The target is a globin from a Campylobacteraceae bacterium, and the binder is a helical miniprotein of 92 residues.

Target sequence: MVNYDYTTAVMGERPEVTLPNKEFLEQLTPKGFMDMINDFYSIVLDSEISHFFPDDEEEIEMIKKRNGSYFMMMCGGDDTYLKKYSGVFDQVKTHEMFSIPDKARIEWLHCWEQALKNIEDKVDHEHIQSYWNWLEVFSKHIVNYENDKKSHEDHAKS

Starting binder: MSEKTKEELIEEIVELVEDIIEDFIEEFGEYDVDEEDIKNFLSLIAFLLYSMSEEKLEKLLKFLQSSEFIAENVNDLKAKIARIVVDYLREN

The site on the target combines a largely hydrophobic helical surface (M73, M74, Y81, L82, F138, H141, I142, Y145) with loops around V17, G77 and G87. The binder meets it mainly with helix 2, which carries F47, Y50 and S51, and helix 4, which carries R83, V86, L89 and R90. All structures and binding effects here come from computation, not measurement.

## Step 1: S43D and S53F

In silico, S43D with S53F should sharply lower affinity for the target. Binder S43 grazes target Y145, and binder S53, in the following loop, rests against target E16. The variant has no reliable pose, so its contacts cannot be read. A carboxylate beside an aromatic surface may be costly, but either mutation could be responsible.

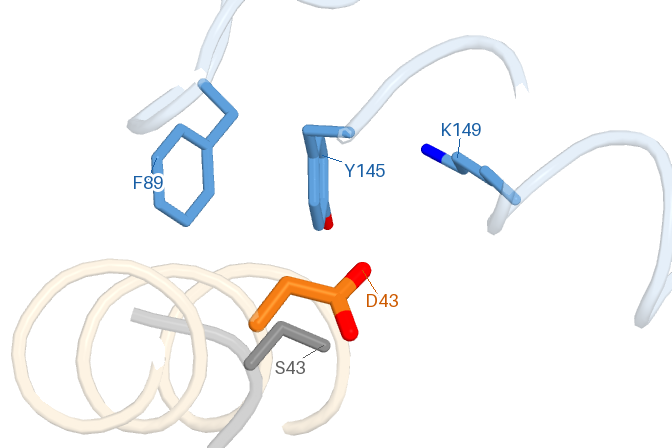
S43D near target F89, Y145 and K149, with the old side chain gray, the new one orange and target residues blue. In every panel, a dashed line is a polar contact in that particular model; the text counts only contacts that most of the models share.

## Step 2: F47L and L89F

Relative to the running best, F47L with L89F greatly weakens the predicted association. Binder F47 lies against target F138, H141, I142 and Y145, whereas leucine reaches only F138. Binder F89 keeps target L19 and adds V17, and the pose shifts. The ring at 47 probably fills space that leucine cannot.

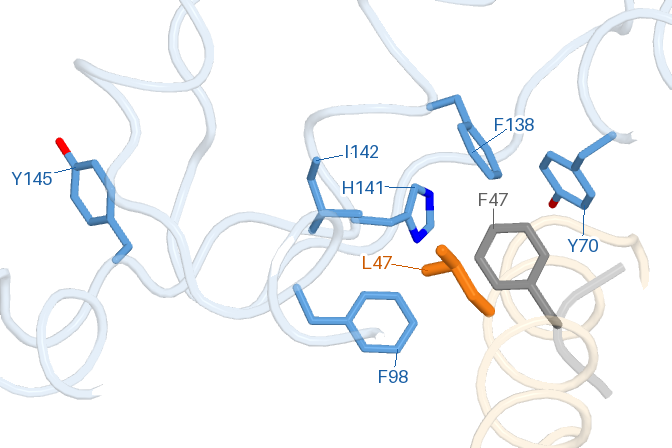
F47L amid target Y70, F98, F138, H141, I142 and Y145.

## Step 3: Y50L and R83Y

The Y50L/R83Y variant is predicted to bind much worse, and is dropped. Leucine at 50 still meets target R14. Tyrosine at 83 keeps the hydrogen bond to the target's G77 backbone and adds one to D78, but cannot replace arginine's salt bridge with target D79. The binder also moves, losing the backbone hydrogen bond from its S51 to target V17.

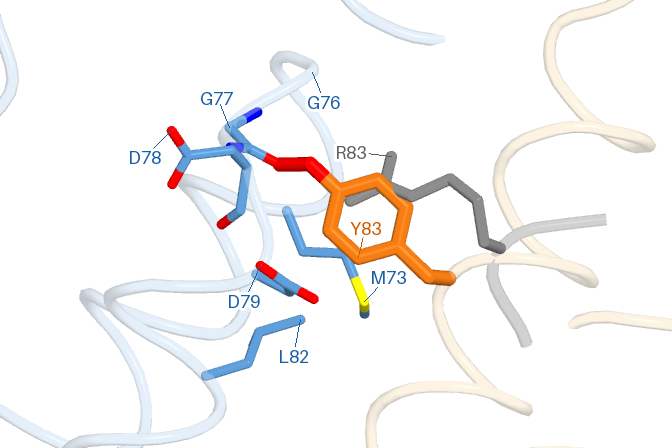
R83Y beside target G77, D78, D79 and L82.

## Step 4: S51L and R83Y

In the S51L/R83Y variant, modelled recognition of the target is far poorer. Binder L51 touches target H141, giving up serine's backbone bond to V17. Binder Y83 rests on target D78 and D79 without a salt bridge, and the shifted pose brings binder D76 near the like-charged target D79. Both R83Y variants suggest that this acidic loop prefers a positive partner, though both also lose the V17 bond.

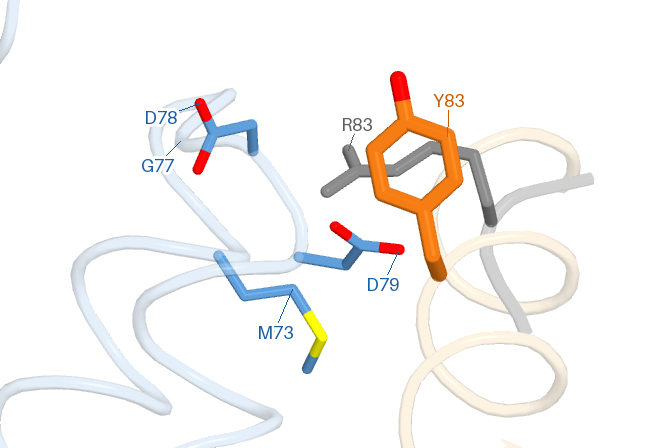
R83Y near target M73, G77, D78 and D79.

## Step 5: Y50T and L89A

By computation, Y50T with L89A should reduce affinity substantially. Binder Y50 lies against target R14, while the shorter threonine only brushes R14 and H141. Alanine at 89 still meets target L19, with less hydrocarbon to offer. Reduced burial at either position could explain the loss, despite a new hydrogen bond from binder R83 to the target's D78 backbone.

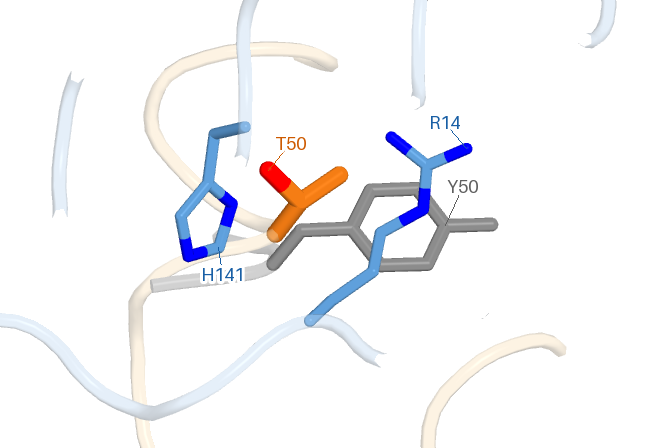
Y50T with target R14 and H141.

## Step 6: Y50S and S53F

Against the running best, Y50S with S53F markedly weakens the computed association. Serine at 50 scarcely reaches target R14, and phenylalanine at 53 simply keeps the contact with target E16. Binder F47 also loses target Y145. An aromatic face suits arginine's flat, charged end, so removing it may matter, although S53F has already appeared in a losing pair.

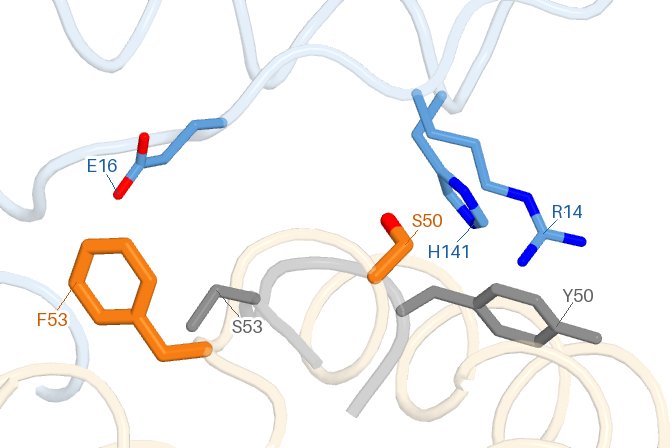
Y50S and S53F near target R14, E16 and H141.

## Step 7: S51G and M52L

The S51G/M52L variant is predicted to bind better and becomes the running best. Glycine at 51 gives up serine's packing against target V17 but keeps the backbone hydrogen bond. Leucine at loop position 52, like methionine, only skims target E16, and binder N40 gains contact with target G87. Losing the side chain at 51 may let the backbones settle together more easily, but the two mutations share the credit.

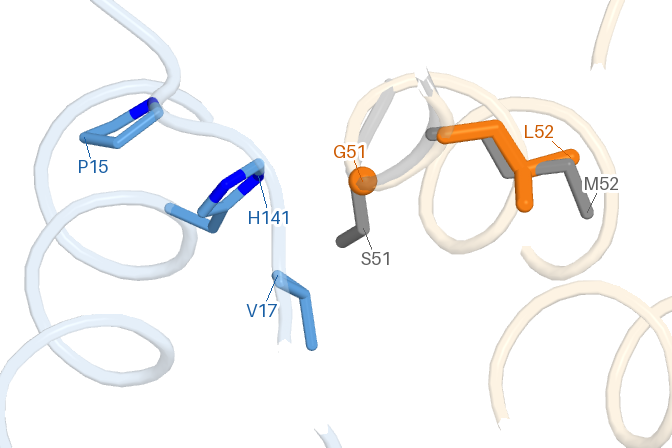
S51G and M52L near target P15, V17 and H141.

## Step 8: L44F and A79S

With L44F and A79S, predicted recognition is essentially intact, and the running best stands. Binder L44 sits against target Y81, S86 and F89; phenylalanine keeps Y81 and trades the others for Y70, M73 and L82. Binder S79 gains a hydrogen bond to target D79, while binder N40 loses its bond to the target's G87 backbone. The gains and losses seem to cancel.

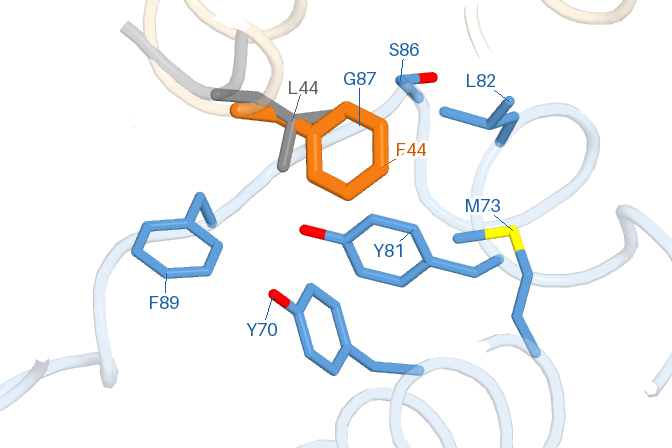
L44F among target Y70, M73, Y81, L82, S86 and F89.

## Step 9: F47H and L48N

In silico, F47H with L48N should lower affinity considerably. Binder F47, whose neighbours now include target F89, becomes a histidine that retains only H141. Binder L48 lightly touches target Y70 and M74, and asparagine there hydrogen-bonds to Y70. Binder N40 again loses target G87. The new polar bond is probably poor payment for so much hydrophobic contact.

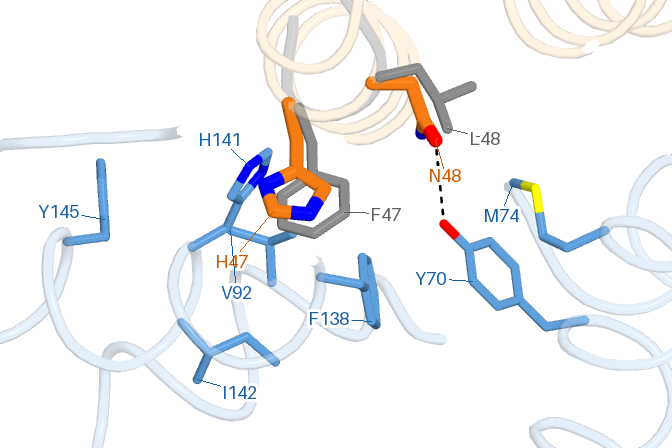
F47H and L48N with target Y70, M74, F138, H141, I142 and Y145.

## Step 10: G51S and L89F

Relative to the running best, G51S with L89F severely weakens the modelled association. Serine at 51 keeps the backbone bond and again rests against target V17. Phenylalanine at 89 meets target V17 and L19, as leucine does. The contacts do not explain so large a loss, though adding bulk at both positions could crowd V17.

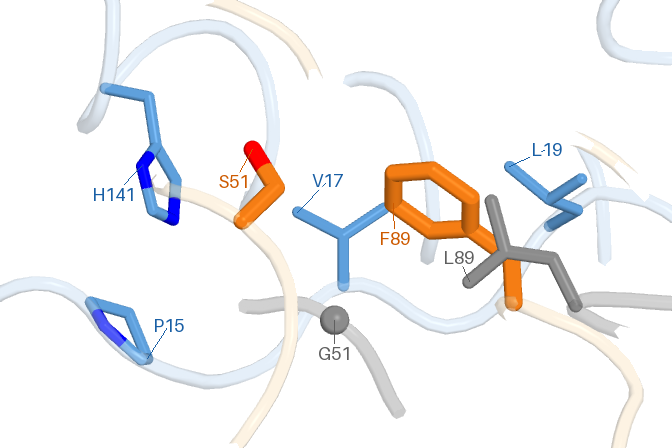
G51S and L89F around target P15, V17, L19 and H141.

## Step 11: L44D and F47M

The L44D/F47M variant is expected to bind worse and is set aside. Aspartate at 44 replaces leucine's packing with glancing contacts to target Y81 and Y145. Methionine at 47 keeps target I142 and Y145 but loses F89, F138 and H141, and binder N40 lets go of target G87. The penalty is milder than for the other replacements of F47, perhaps because methionine is long, flexible and nonpolar.

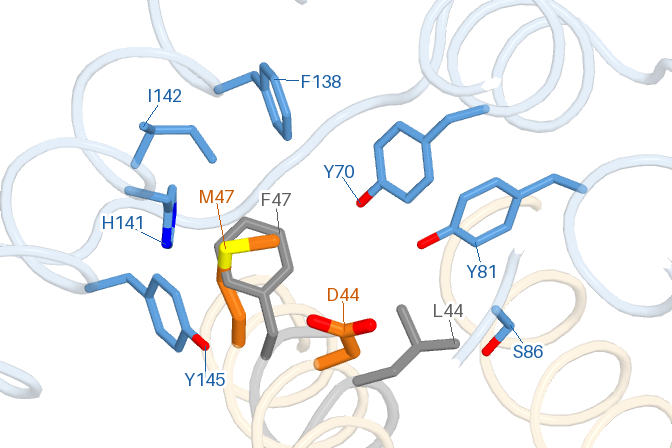
L44D and F47M facing target Y81, S86, F138, H141, I142 and Y145.

## Step 12: F41L and L52R

In the F41L/L52R variant, computed recognition is much poorer. Binder F41 just reaches target S86, and leucine makes no lasting contact. Arginine at 52 hydrogen-bonds to the target's V17 backbone, but binder G51 loses its own bond there, and binder F47 loses target F89. A flexible side chain may be a poor substitute for direct backbone pairing.

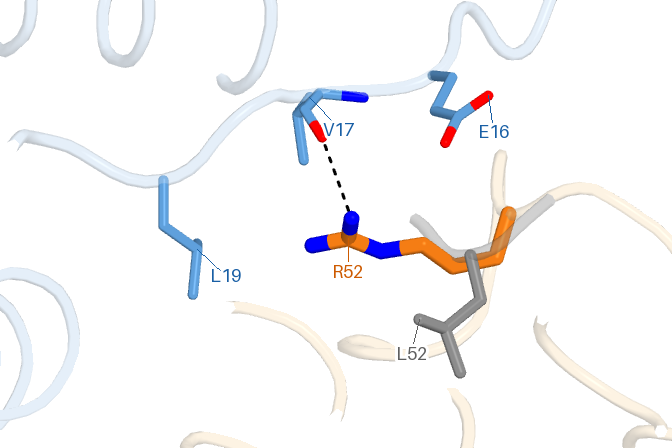
L52R beside target E16, V17 and L19.

## Step 13: L44F and R90I

L44F with R90I should, in silico, cut affinity steeply, and the variant has no dependable pose. In the running best, binder R90 lies along target L19 and K22 and hydrogen-bonds to the backbones of P20 and M74, despite K22's like charge. Isoleucine's side chain cannot make those bonds. Since L44F was tolerated alongside A79S, R90I is the likelier cause.

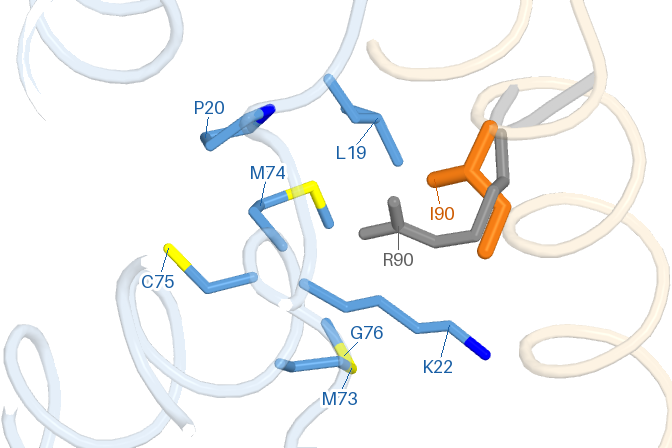
R90I, laid onto the earlier design's pose, near target L19, P20, K22 and M74.

## Step 14: A79K and A82G

Compared with the running best, A79K with A82G greatly weakens the predicted association. Both alanines sit in binder helix 4 facing target L82, with A82 making the firmer contact. No trustworthy pose emerges for the variant. Lysine could crowd this spot and glycine could loosen the helix, but there are no contacts to decide between them.

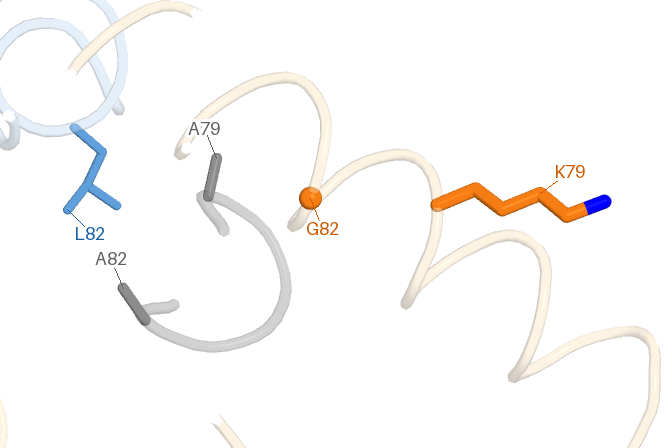
A79K and A82G, laid onto the earlier design's pose, beside target L82.

## Step 15: E11K and A82G

The E11K/A82G variant is predicted to bind better and is carried forward as the running best. Binder position 11, in helix 1, makes no stable target contact with either side chain. Glycine at 82 only brushes target L82, while binder F41 settles against target S86. These contacts hardly explain the gain; the charge reversal might help at long range with this acidic target. The result also points to A79K as the likelier problem in the previous step.

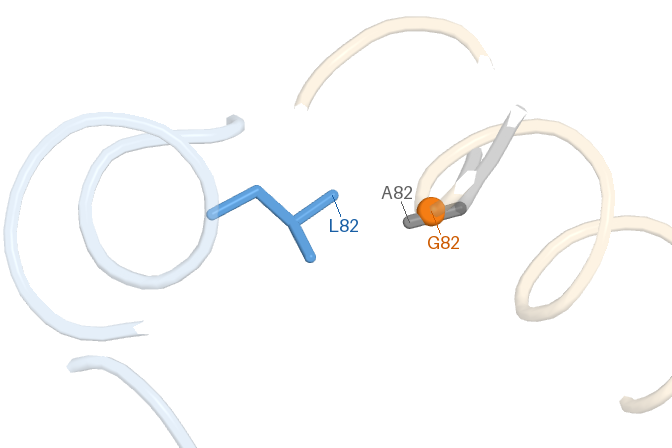
A82G next to target L82.

## Step 16: N40Y and L52H

With N40Y and L52H, modelled recognition falls off sharply. Binder N40 hydrogen-bonds to the target's G87 backbone, whereas tyrosine finds no consistent partner. Histidine at 52 grazes target V17 instead of E16. Binder F41 loses target S86, binder F47 loses target H141, and binder R83 loses its salt bridge, suggesting that the disturbance spreads across both helices.

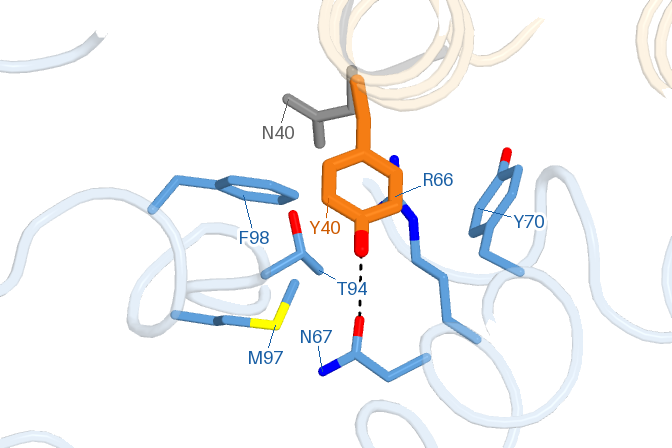
N40Y, with the old binder laid onto the new pose, near target R66, N67, Y70, T94, M97 and F98.

## Step 17: G51K and A79E

By computation, G51K with A79E should lower affinity a great deal. Lysine at 51 presses against target V17 and F138, and the backbone bond disappears. Binder E79 keeps alanine's contact with target L82 and adds K83. The pose shifts, and binder F47 loses target H141 and I142. As with leucine, a long side chain at 51 seems to push the backbones apart.

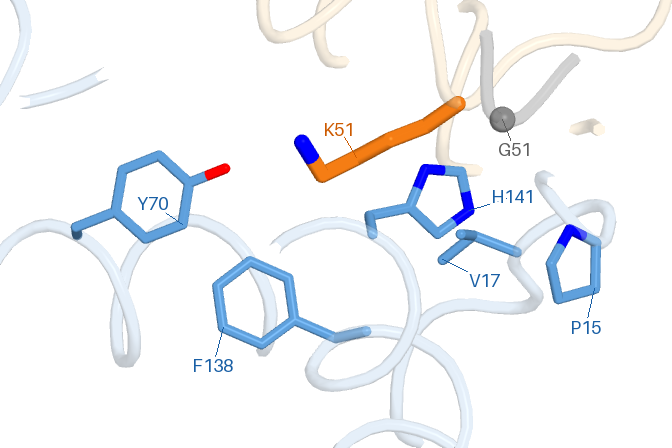
G51K among target P15, V17, Y70, F138 and H141.

## Step 18: L48M and A79W

Relative to the running best, L48M with A79W leaves the predicted association about the same, so neither is kept. Methionine at 48 only skims target Y70. Tryptophan at 79 spreads over target D79, L82 and K83 and hydrogen-bonds to D79. However, binder R83 loses its bond to target G77, and binder L89 trades target V17 for M74, which may offset the added contact.

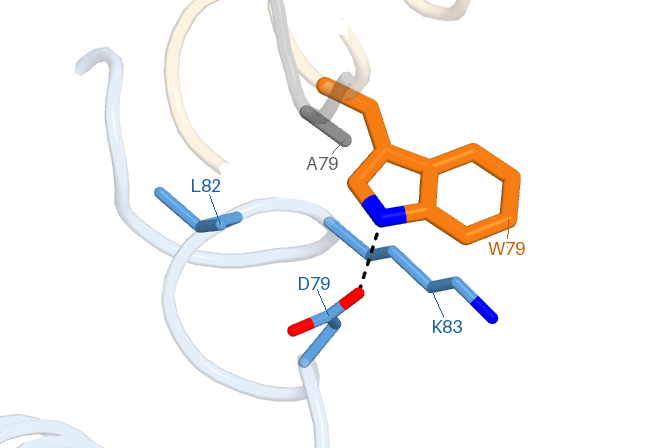
A79W against target D79, L82 and K83.

## The resulting design

The best design overall comes from step 15 and carries E11K, S51G, M52L and A82G. It is predicted to bind far better than the starting binder, with a confidently modelled interface.

Final binder: MSEKTKEELIKEIVELVEDIIEDFIEEFGEYDVDEEDIKNFLSLIAFLLYGLSEEKLEKLLKFLQSSEFIAENVNDLKAKIGRIVVDYLREN

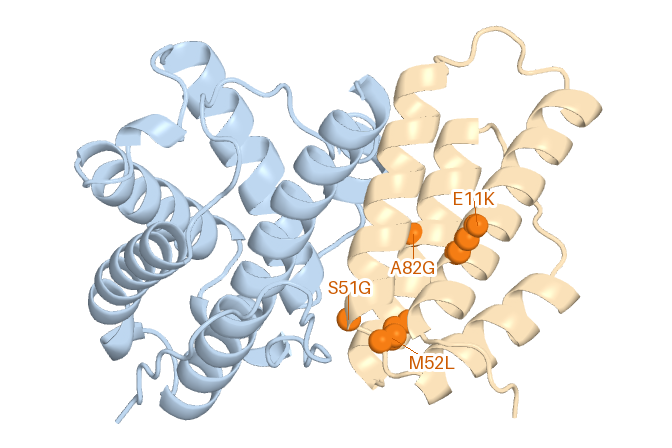
The final complex, with the target pale blue, the binder pale orange and the side chains that differ from the start as orange spheres.

## What the target wants

The predictions favor a hydrophobic core on binder helix 2, with phenylalanine at 47 against target F89, F138, H141, I142 and Y145, and leucine or a similar nonpolar residue at 44. Beside it, they favor tyrosine at 50 against target R14, glycine at 51 for backbone pairing with target V17, and asparagine at 40 for the target's G87 backbone.

On helix 4, they favor arginine at 83 for target G77 and D79, arginine at 90 for the backbones of target P20 and M74, and leucine at 89 against target V17 and L19. Binder V86 covers target M73 and M74 but is untested. Position 79 tolerates uncharged residues both small and large, and 82 accepts glycine.

The changes to avoid are smaller or polar residues at 47 and 50, bulk at 51, loss of either arginine, and probably charge at 44 or 79 and phenylalanine at 53 or 89. Because every mutation comes paired with another, these preferences remain inferences, strongest where several variants agree.